# Side-chain replacements in a nanobody against an HdeA/HdeB family protein

The target was an HdeA/HdeB family protein from Roseobacteraceae.

Target sequence: MRNLTIASCLSLVVLSSPVFADKAEECQLQADIVTRATELRIERNSQKKTLEIMTSGEDEAVAEAYIGAVPAIVDWIYTLKRKELKQEVGPGESYYSSCVAQ

Starting nanobody, numbered sequentially: QLQLVESGGGLVQPGGSLRLSCEASGFNIDDDVPYWYRQAPGKQRELVAFISDDGFTYYADSVKGRFTISRDNAKNTVYLQMNSLRPEDTAIYYCAKFDLGDFVLTIYWGKGTPVTVSS

Backbone model:
């Protein structure tokens, strides 16, 4: 119930694209941000430094349209335990799988 | 009940200033990252600025040096000081926050406050 409501709010903001192709592509762009935040945290960057890097406009992992998502994703990644970051199926792949299943 | 309510928009001449306010209820902004977005006629909604809970600020290139985001945690309010306004700044300005739960990214939008920059 709560997940459905959250997903509905997000879909109302993106109006101009075909549903299936856009969904997988959007999910991948978001997952790329998750993966990038994970990498930077594994490298032991502070949360503030990670924000600075990922919002610089020079980080190729962060599509310009998704810079607004960076703080929420970084906040989440920095609450995880290190073992969760280093799992064989990492946070980015888990994010993608959940995103496309919506 | 989570709400974001913007105010302070209006009609202003080029070169003028406006200060937008966004009052939050249902959550504390001191634990969160409030955003300003804007949507000009016929365009997609675009990010203008955000301020992190640690005080990191971000500005879109089009507004750097002219706009300043700030917060007053005691009033649960975020502000956007807009100086040296240009016709290109004409838009509906929205306060927003992101939430990420169970791998689902959600954006909560305010009602919007219209800003018109015209001579």
């Amino acid at each position: 119930m709560r997940n459905l409501t959250i997903a509905s709010c997000l879909s109302l903001v993106v109006l101009s694209s075909p549903v299936f192709a856009d969904k997988a592509e959007e999910c991948q762009l978001q997952a790329d941000i998750v993966t990038r935040a994970t990498e930077l945290r594994i490298e032991r960057n502070s949360q503030k430094k990670t924000l600075e890097i990922m919002t610089s406009g020079e980080d190729e992992a962060v599509a310009e349209a998704y810079i607004g998502a960076v703080p929420a994703i970084v906040d989440w990644i920095y609450t995880l335990k290190r073992k969760e970051l280093k799992q064989e199926v990492g946070p980015g792949e888990s994010y993608y799988s959940s995103c496309v299943a919506q | 009940q989570l709400q974001l309510v913007e105010s302070g928009g209006g009609l202003v001449q080029p070169g003028g200033s406006l200060r937008l306010s966004c009052e939050a209820s249902g959550f504390n902004i001191d634990d969160d990252v409030p955003y300003w977005y804007r949507q000009a006629p016929g365009k997609q909604r675009e990010l203008v600025a955000f301020i992190s809970d640690d005080g990191f600020t971000y500005y879109a290139d089009s507004v750097k040096g002219r706009f300043t985001i700030s917060r007053d945690n005691a009033k649960n309010t975020v502000y956007l000081q807009m100086n040296s306004l240009r016709p290109e700044d004409t838009a509906i300005y929205y306060c927003a926050k992101f939430d990420l739960g169970d791998f689902v990214l959600t954006i909560y939008w305010g009602k919007g406050t219209p800003v018109t920059v015209s001579s």

All structures and binding outcomes here were computed, and none was measured.

## 1. Tyr58His + Phe103Val

Tyr58His + Phe103Val had a strongly negative predicted effect relative to the starting nanobody, which remained the template (the best design so far). In CDR2, Tyr58 had rested against target Thr55 and Ile67, while Phe103 in CDR3 had covered target Trp76, Tyr95 and Ser98. The mutant could not be placed reliably, perhaps because smaller side chains left these helical patches uncovered.

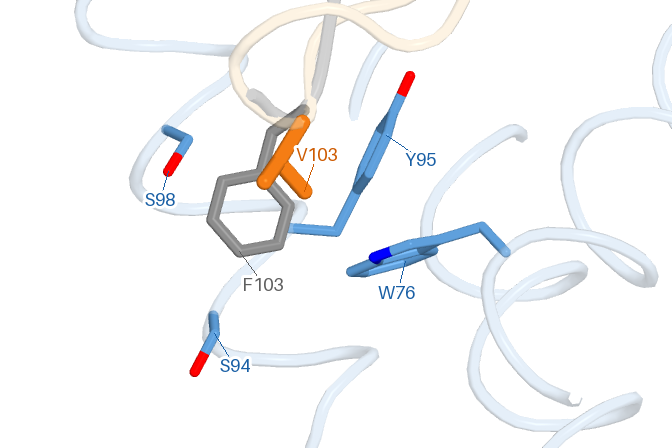
Phe103Val, with the old side chain in gray, the new in orange, and target Trp76, Tyr95 and Ser98 in blue. Only one of the repeated predictions is pictured each time, with dashes for its possible hydrogen bonds; the text goes by what most predictions agree on, which may be fewer bonds.

## 2. Val33Thr

The predicted effect of Val33Thr in CDR1 was neutral, so the template was kept. Both side chains touched target Pro71. Threonine has nearly the shape of valine, which probably explains why it was tolerated.

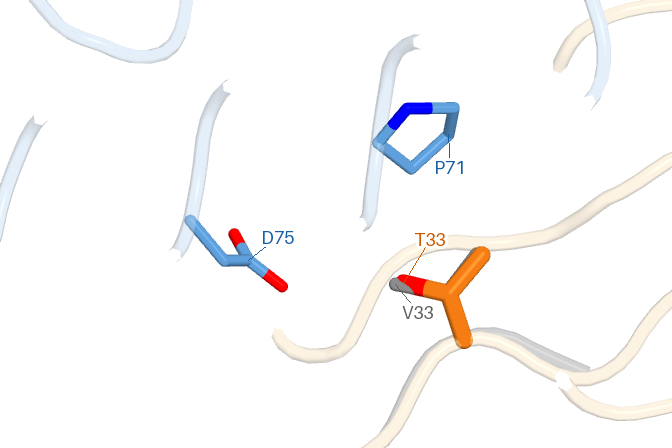
Val33Thr beside target Pro71 and Asp75.

## 3. Tyr35Asp + Ser52Arg

For Tyr35Asp + Ser52Arg, the predicted effect was strongly negative. Tyr35 in CDR1 had lain against target Gly68 and Pro71 and hydrogen-bonded to the Gly68 backbone, whereas the short aspartate only grazed Gly68. Arg52 in CDR2 made fuller contact with target Leu51 than serine had, but the nanobody shifted and its Val33 left target Pro71. Losing the tyrosine was a plausible cause, though not an isolated one.

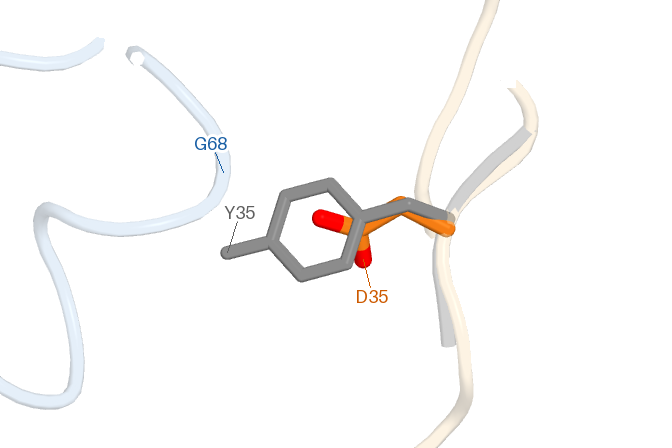
Tyr35Asp near target Gly68, with the old binder overlaid on the new pose.

## 4. Val104Leu + Thr106Ile

The CDR3 pair Val104Leu + Thr106Ile gave a negative predicted effect. Leu104 met target Gln102 just as valine had, and position 106 had no lasting contact before or after. The contacts did not explain the decline.

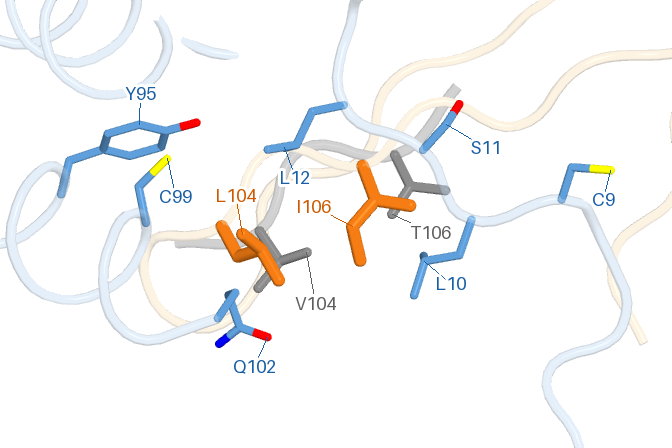
Val104Leu + Thr106Ile with target Tyr95, Cys99, Gln102 and Cys9 to Leu12.

## 5. Phe50Leu

Phe50Leu in CDR2 was strongly negative in its predicted effect. The ring had spanned target Thr55 and Pro71, and without it no dependable binding arrangement emerged. Leucine is also hydrophobic, so the ring's size or flatness probably mattered.

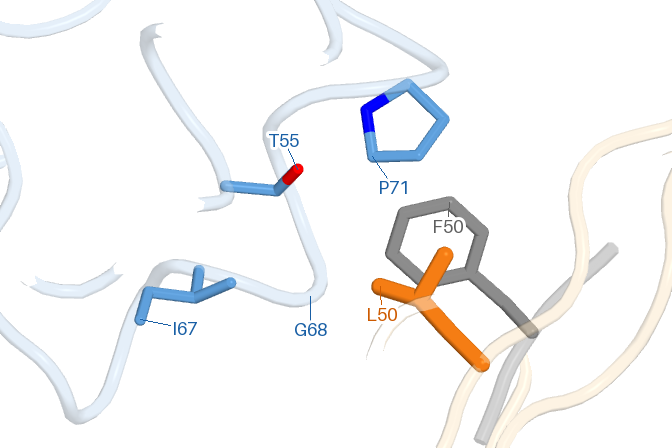
Phe50Leu with target Thr55, Ile67, Gly68 and Pro71.

## 6. Ser52Asn + Phe103Ile

With Ser52Asn + Phe103Ile, the predicted effect was negative. Asn52, like serine, only brushed target Leu51. Ile103 kept target Trp76 but lost Tyr95 and Ser98, although the binder's Val104 and Leu105 picked up contacts there. Isoleucine branches close to the backbone and may have fitted this patch poorly, but either replacement could have been responsible.

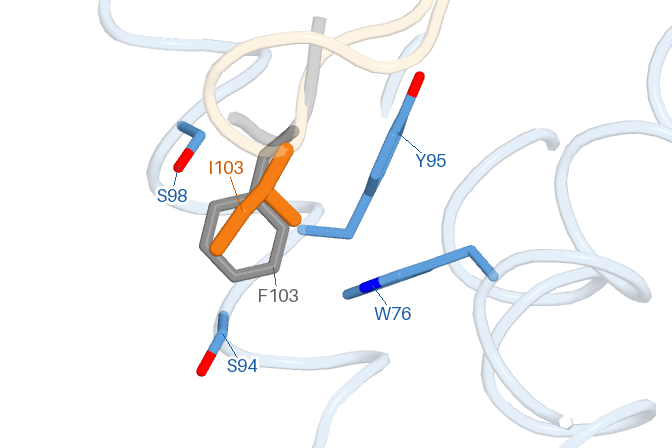
Phe103Ile with target Trp76, Tyr95 and Ser98.

## 7. Phe56Arg + Ile107Val

Phe56Arg + Ile107Val produced a large negative predicted effect, with no trustworthy placement on the target. Phe56 in CDR2 had lain along target Lys48, Leu51 and Glu52, while Ile107 in CDR3 had no stable contact. Trading a ring for a positive charge near that lysine may have hurt, though Ile107Val could also have contributed.

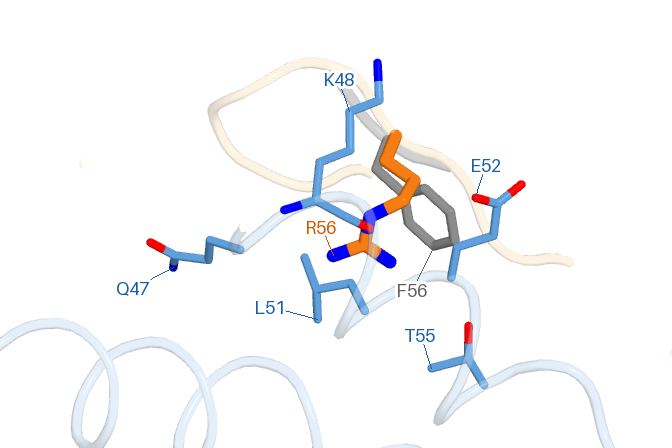
Phe56Arg overlaid on the earlier pose, with target Lys48, Leu51 and Glu52.

## 8. Ser52Tyr

Ser52Tyr had a positive predicted effect, and this mutant became the template. Where serine had scarcely reached target Leu51, tyrosine settled against Leu51, Pro71 and Asp75, hydrogen-bonding to Asp75 and the Pro71 backbone. It apparently filled unused space with a ring while bringing a hydroxyl to polar partners.

The binder's Asp53 also no longer sat near the like-charged target Asp75. That relief had appeared in mutants 3 and 6 too, so it did not guarantee a gain.

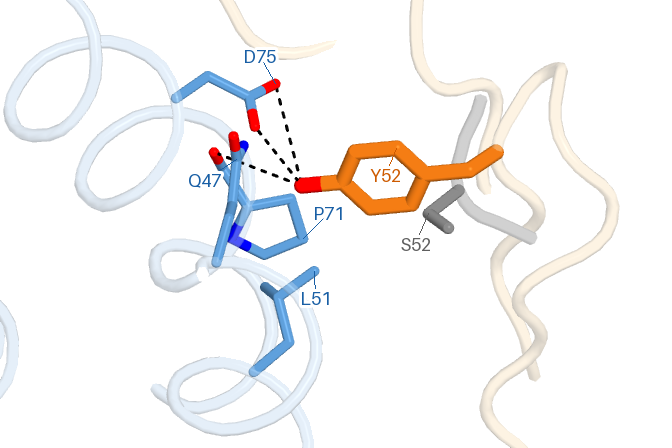
Ser52Tyr with target Leu51, Pro71 and Asp75.

## 9. Phe103Leu + Val104His

Added to the Tyr52 template, Phe103Leu + Val104His gave a positive predicted effect, and both replacements were carried forward. In a shifted pose, Leu103 retained target Trp76, Tyr95 and Ser98, and its backbone gained hydrogen bonds to Ser98 and Gln102. His104 kept contact with target Gln102, at the chain's end, and added a hydrogen bond that valine's side chain cannot make. The new polar contacts probably helped, but neither replacement was tested alone.

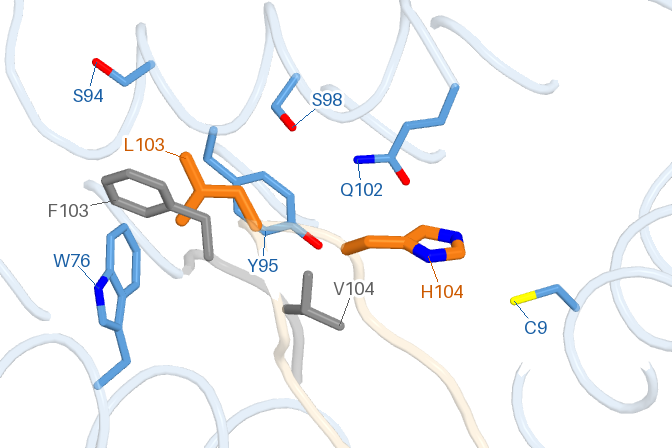
Phe103Leu + Val104His with target Trp76, Tyr95, Ser98 and Gln102.

## 10. Leu100Val + Asp102Asn

Against the updated template, the predicted effect of Leu100Val + Asp102Asn in CDR3 was strongly negative. Leu100 had nestled among target Ala72, Ile73 and Trp76, and the shorter valine missed Ile73. Asn102 only skimmed target Ser98, to which the Asp102 backbone had hydrogen-bonded. Either loss might have prompted the accompanying shift, which separated binder Phe56 from target Lys48.

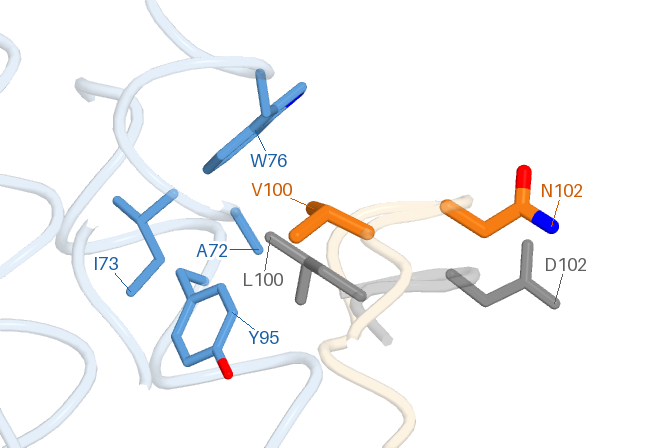
Leu100Val + Asp102Asn with target Ala72, Ile73, Trp76 and Tyr95.

## 11. Val33Thr + Phe98Met

Val33Thr + Phe98Met was about neutral in predicted effect and was not adopted. Thr33 preserved contact with target Pro71, while Met98 in CDR3 held target Gly68 but lost Ala69. As the nanobody moved, its Tyr35 left target Pro71, its Phe56 left target Lys48, and its Tyr52 gained a hydrogen bond to target Gln47. These changes may have roughly cancelled.

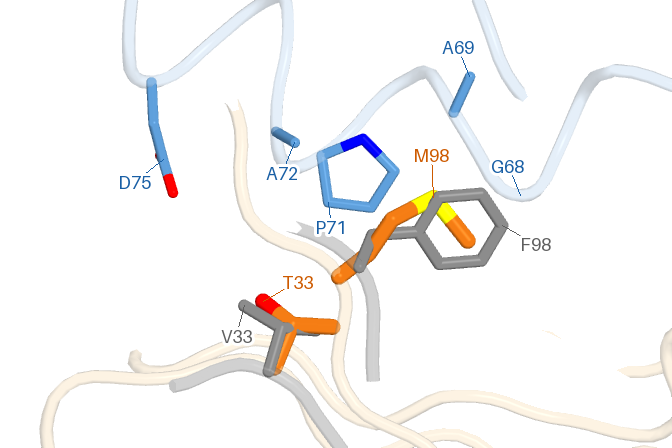
Val33Thr + Phe98Met with target Gly68, Ala69 and Pro71.

## 12. Phe56Tyr

For Phe56Tyr, the predicted effect was large and negative. Tyrosine stayed on target Leu51 and Glu52 and hydrogen-bonded to Thr55, but it lost Lys48 and the pose changed. Accommodating the hydroxyl may have cost more in fit than the new bond returned.

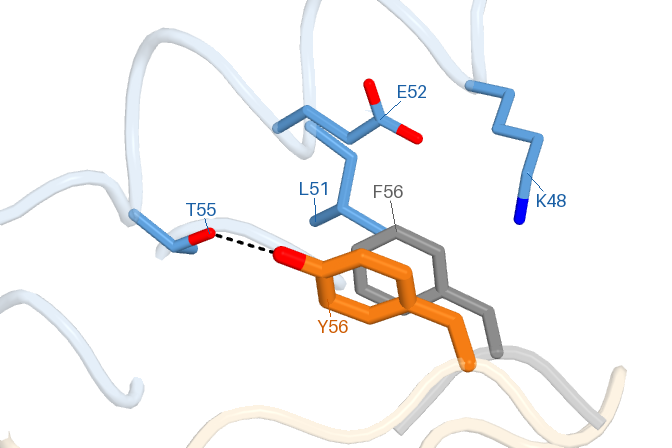
Phe56Tyr with target Lys48, Leu51, Glu52 and Thr55.

## 13. Tyr58Leu

Tyr58Leu had a sharply negative predicted effect. Tyrosine had bridged target Thr55 and Ile67, whereas leucine lay against Leu51 and Glu52. The repositioned binder lost packing between its Val33 and target Pro71, and between its Tyr52 and target Asp75. This suggested that the large ring kept CDR2 aligned, consistent with mutant 1.

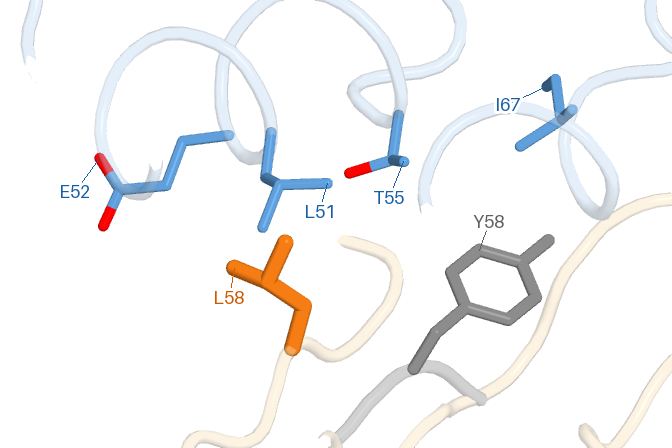
Tyr58Leu with target Leu51, Glu52, Thr55 and Ile67.

## 14. Leu100Asp

The predicted effect of Leu100Asp was strongly negative, and the complex could not be modelled with confidence. Leucine had occupied the nonpolar patch of target Ala72, Ile73 and Trp76. Burying a carboxylate there would probably strip away its water with little compensation.

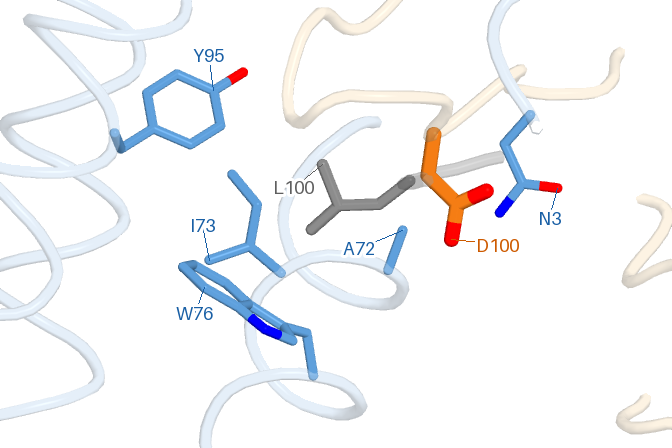
Leu100Asp with target Ala72, Ile73 and Trp76.

## 15. Leu100Phe

Leu100Phe brought a large negative predicted effect. The ring kept leucine's partners and also reached target Tyr95, but the nanobody was displaced. Its Val33 and Phe50 left target Pro71, and its Tyr35 lost the hydrogen bond to target Gly68. Extra bulk apparently gained local contact at the expense of the wider interface.

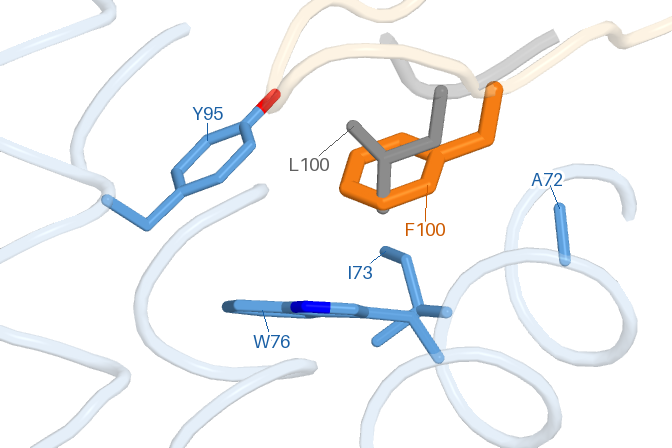
Leu100Phe with target Ala72, Ile73, Trp76 and Tyr95.

## 16. Ile107Asn

With Ile107Asn, the predicted effect was strongly negative. Neither residue contacted the target consistently, although the pose moved and binder Leu105 reached target Gln30. The contacts left this result unexplained; isoleucine may have supported the shape of CDR3.

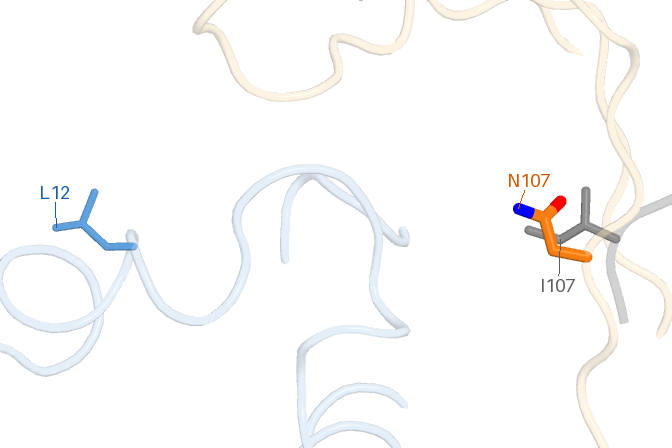
Ile107Asn with target Leu12.

## 17. Tyr35Arg

Tyr35Arg was strongly negative in predicted effect. Arginine preserved the hydrogen bond to the target's Gly68 backbone but not the packing against Gly68 and Pro71. In the altered pose, binder Tyr52 and Leu105 no longer rested against target Asp75 and Ala69, respectively. As in mutant 3, the flat ring seemed important, and the hydrogen bond alone appeared insufficient.

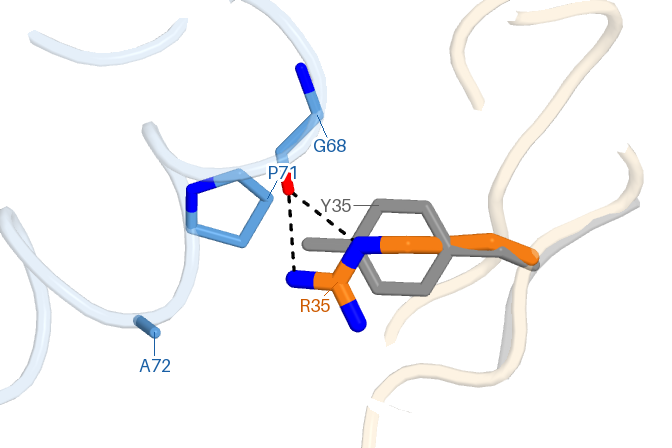
Tyr35Arg with target Gly68, Pro71 and Ala72.

## The final design and what the target wants

The best design was mutant 9, carrying Ser52Tyr + Phe103Leu + Val104His. Relative to the start, the combined predicted effect was strongly positive, and the interface was modelled with confidence.

Final sequence: QLQLVESGGGLVQPGGSLRLSCEASGFNIDDDVPYWYRQAPGKQRELVAFIYDDGFTYYADSVKGRFTISRDNAKNTVYLQMNSLRPEDTAIYYCAKFDLGDLHLTIYWGKGTPVTVSS

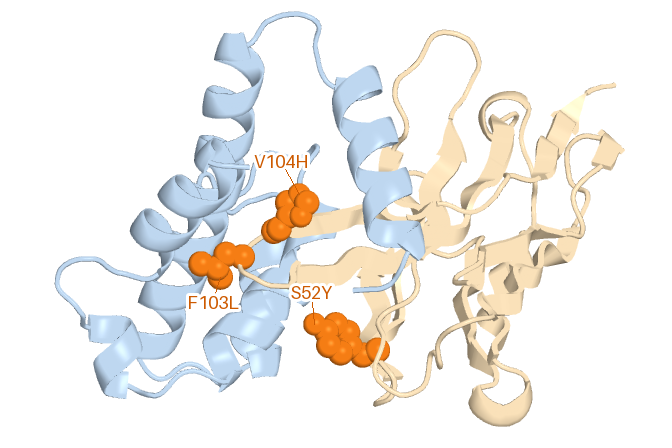
The final complex, with the target in pale blue, the binder in pale orange and the changed side chains as orange spheres.

The predictions favored aromatic binder residues over the target's helices: Tyr35 on Gly68 and Pro71, Phe50 on Thr55 and Pro71, Phe56 along Lys48, Leu51 and Glu52, and Tyr58 on Thr55 and Ile67. Binder Tyr52, the only replacement with an isolated predicted benefit, combined similar packing with a hydrogen bond to target Asp75.

In CDR3, they favored a medium-sized hydrophobic residue, Leu100, on target Ala72, Ile73 and Trp76. They also favored Leu103 with His104, a pair that covered target Trp76 and Tyr95 while hydrogen-bonding to Ser98 and Gln102. Binder positions 33 and 98 tolerated the conservative replacements tried.

The predictions argued against charge at binder positions 35 and 100, smaller side chains at 50 and 58, a hydroxyl at 56, extra bulk at 100 and asparagine at 107. An added contact was often accompanied by a worse prediction when established packing was lost.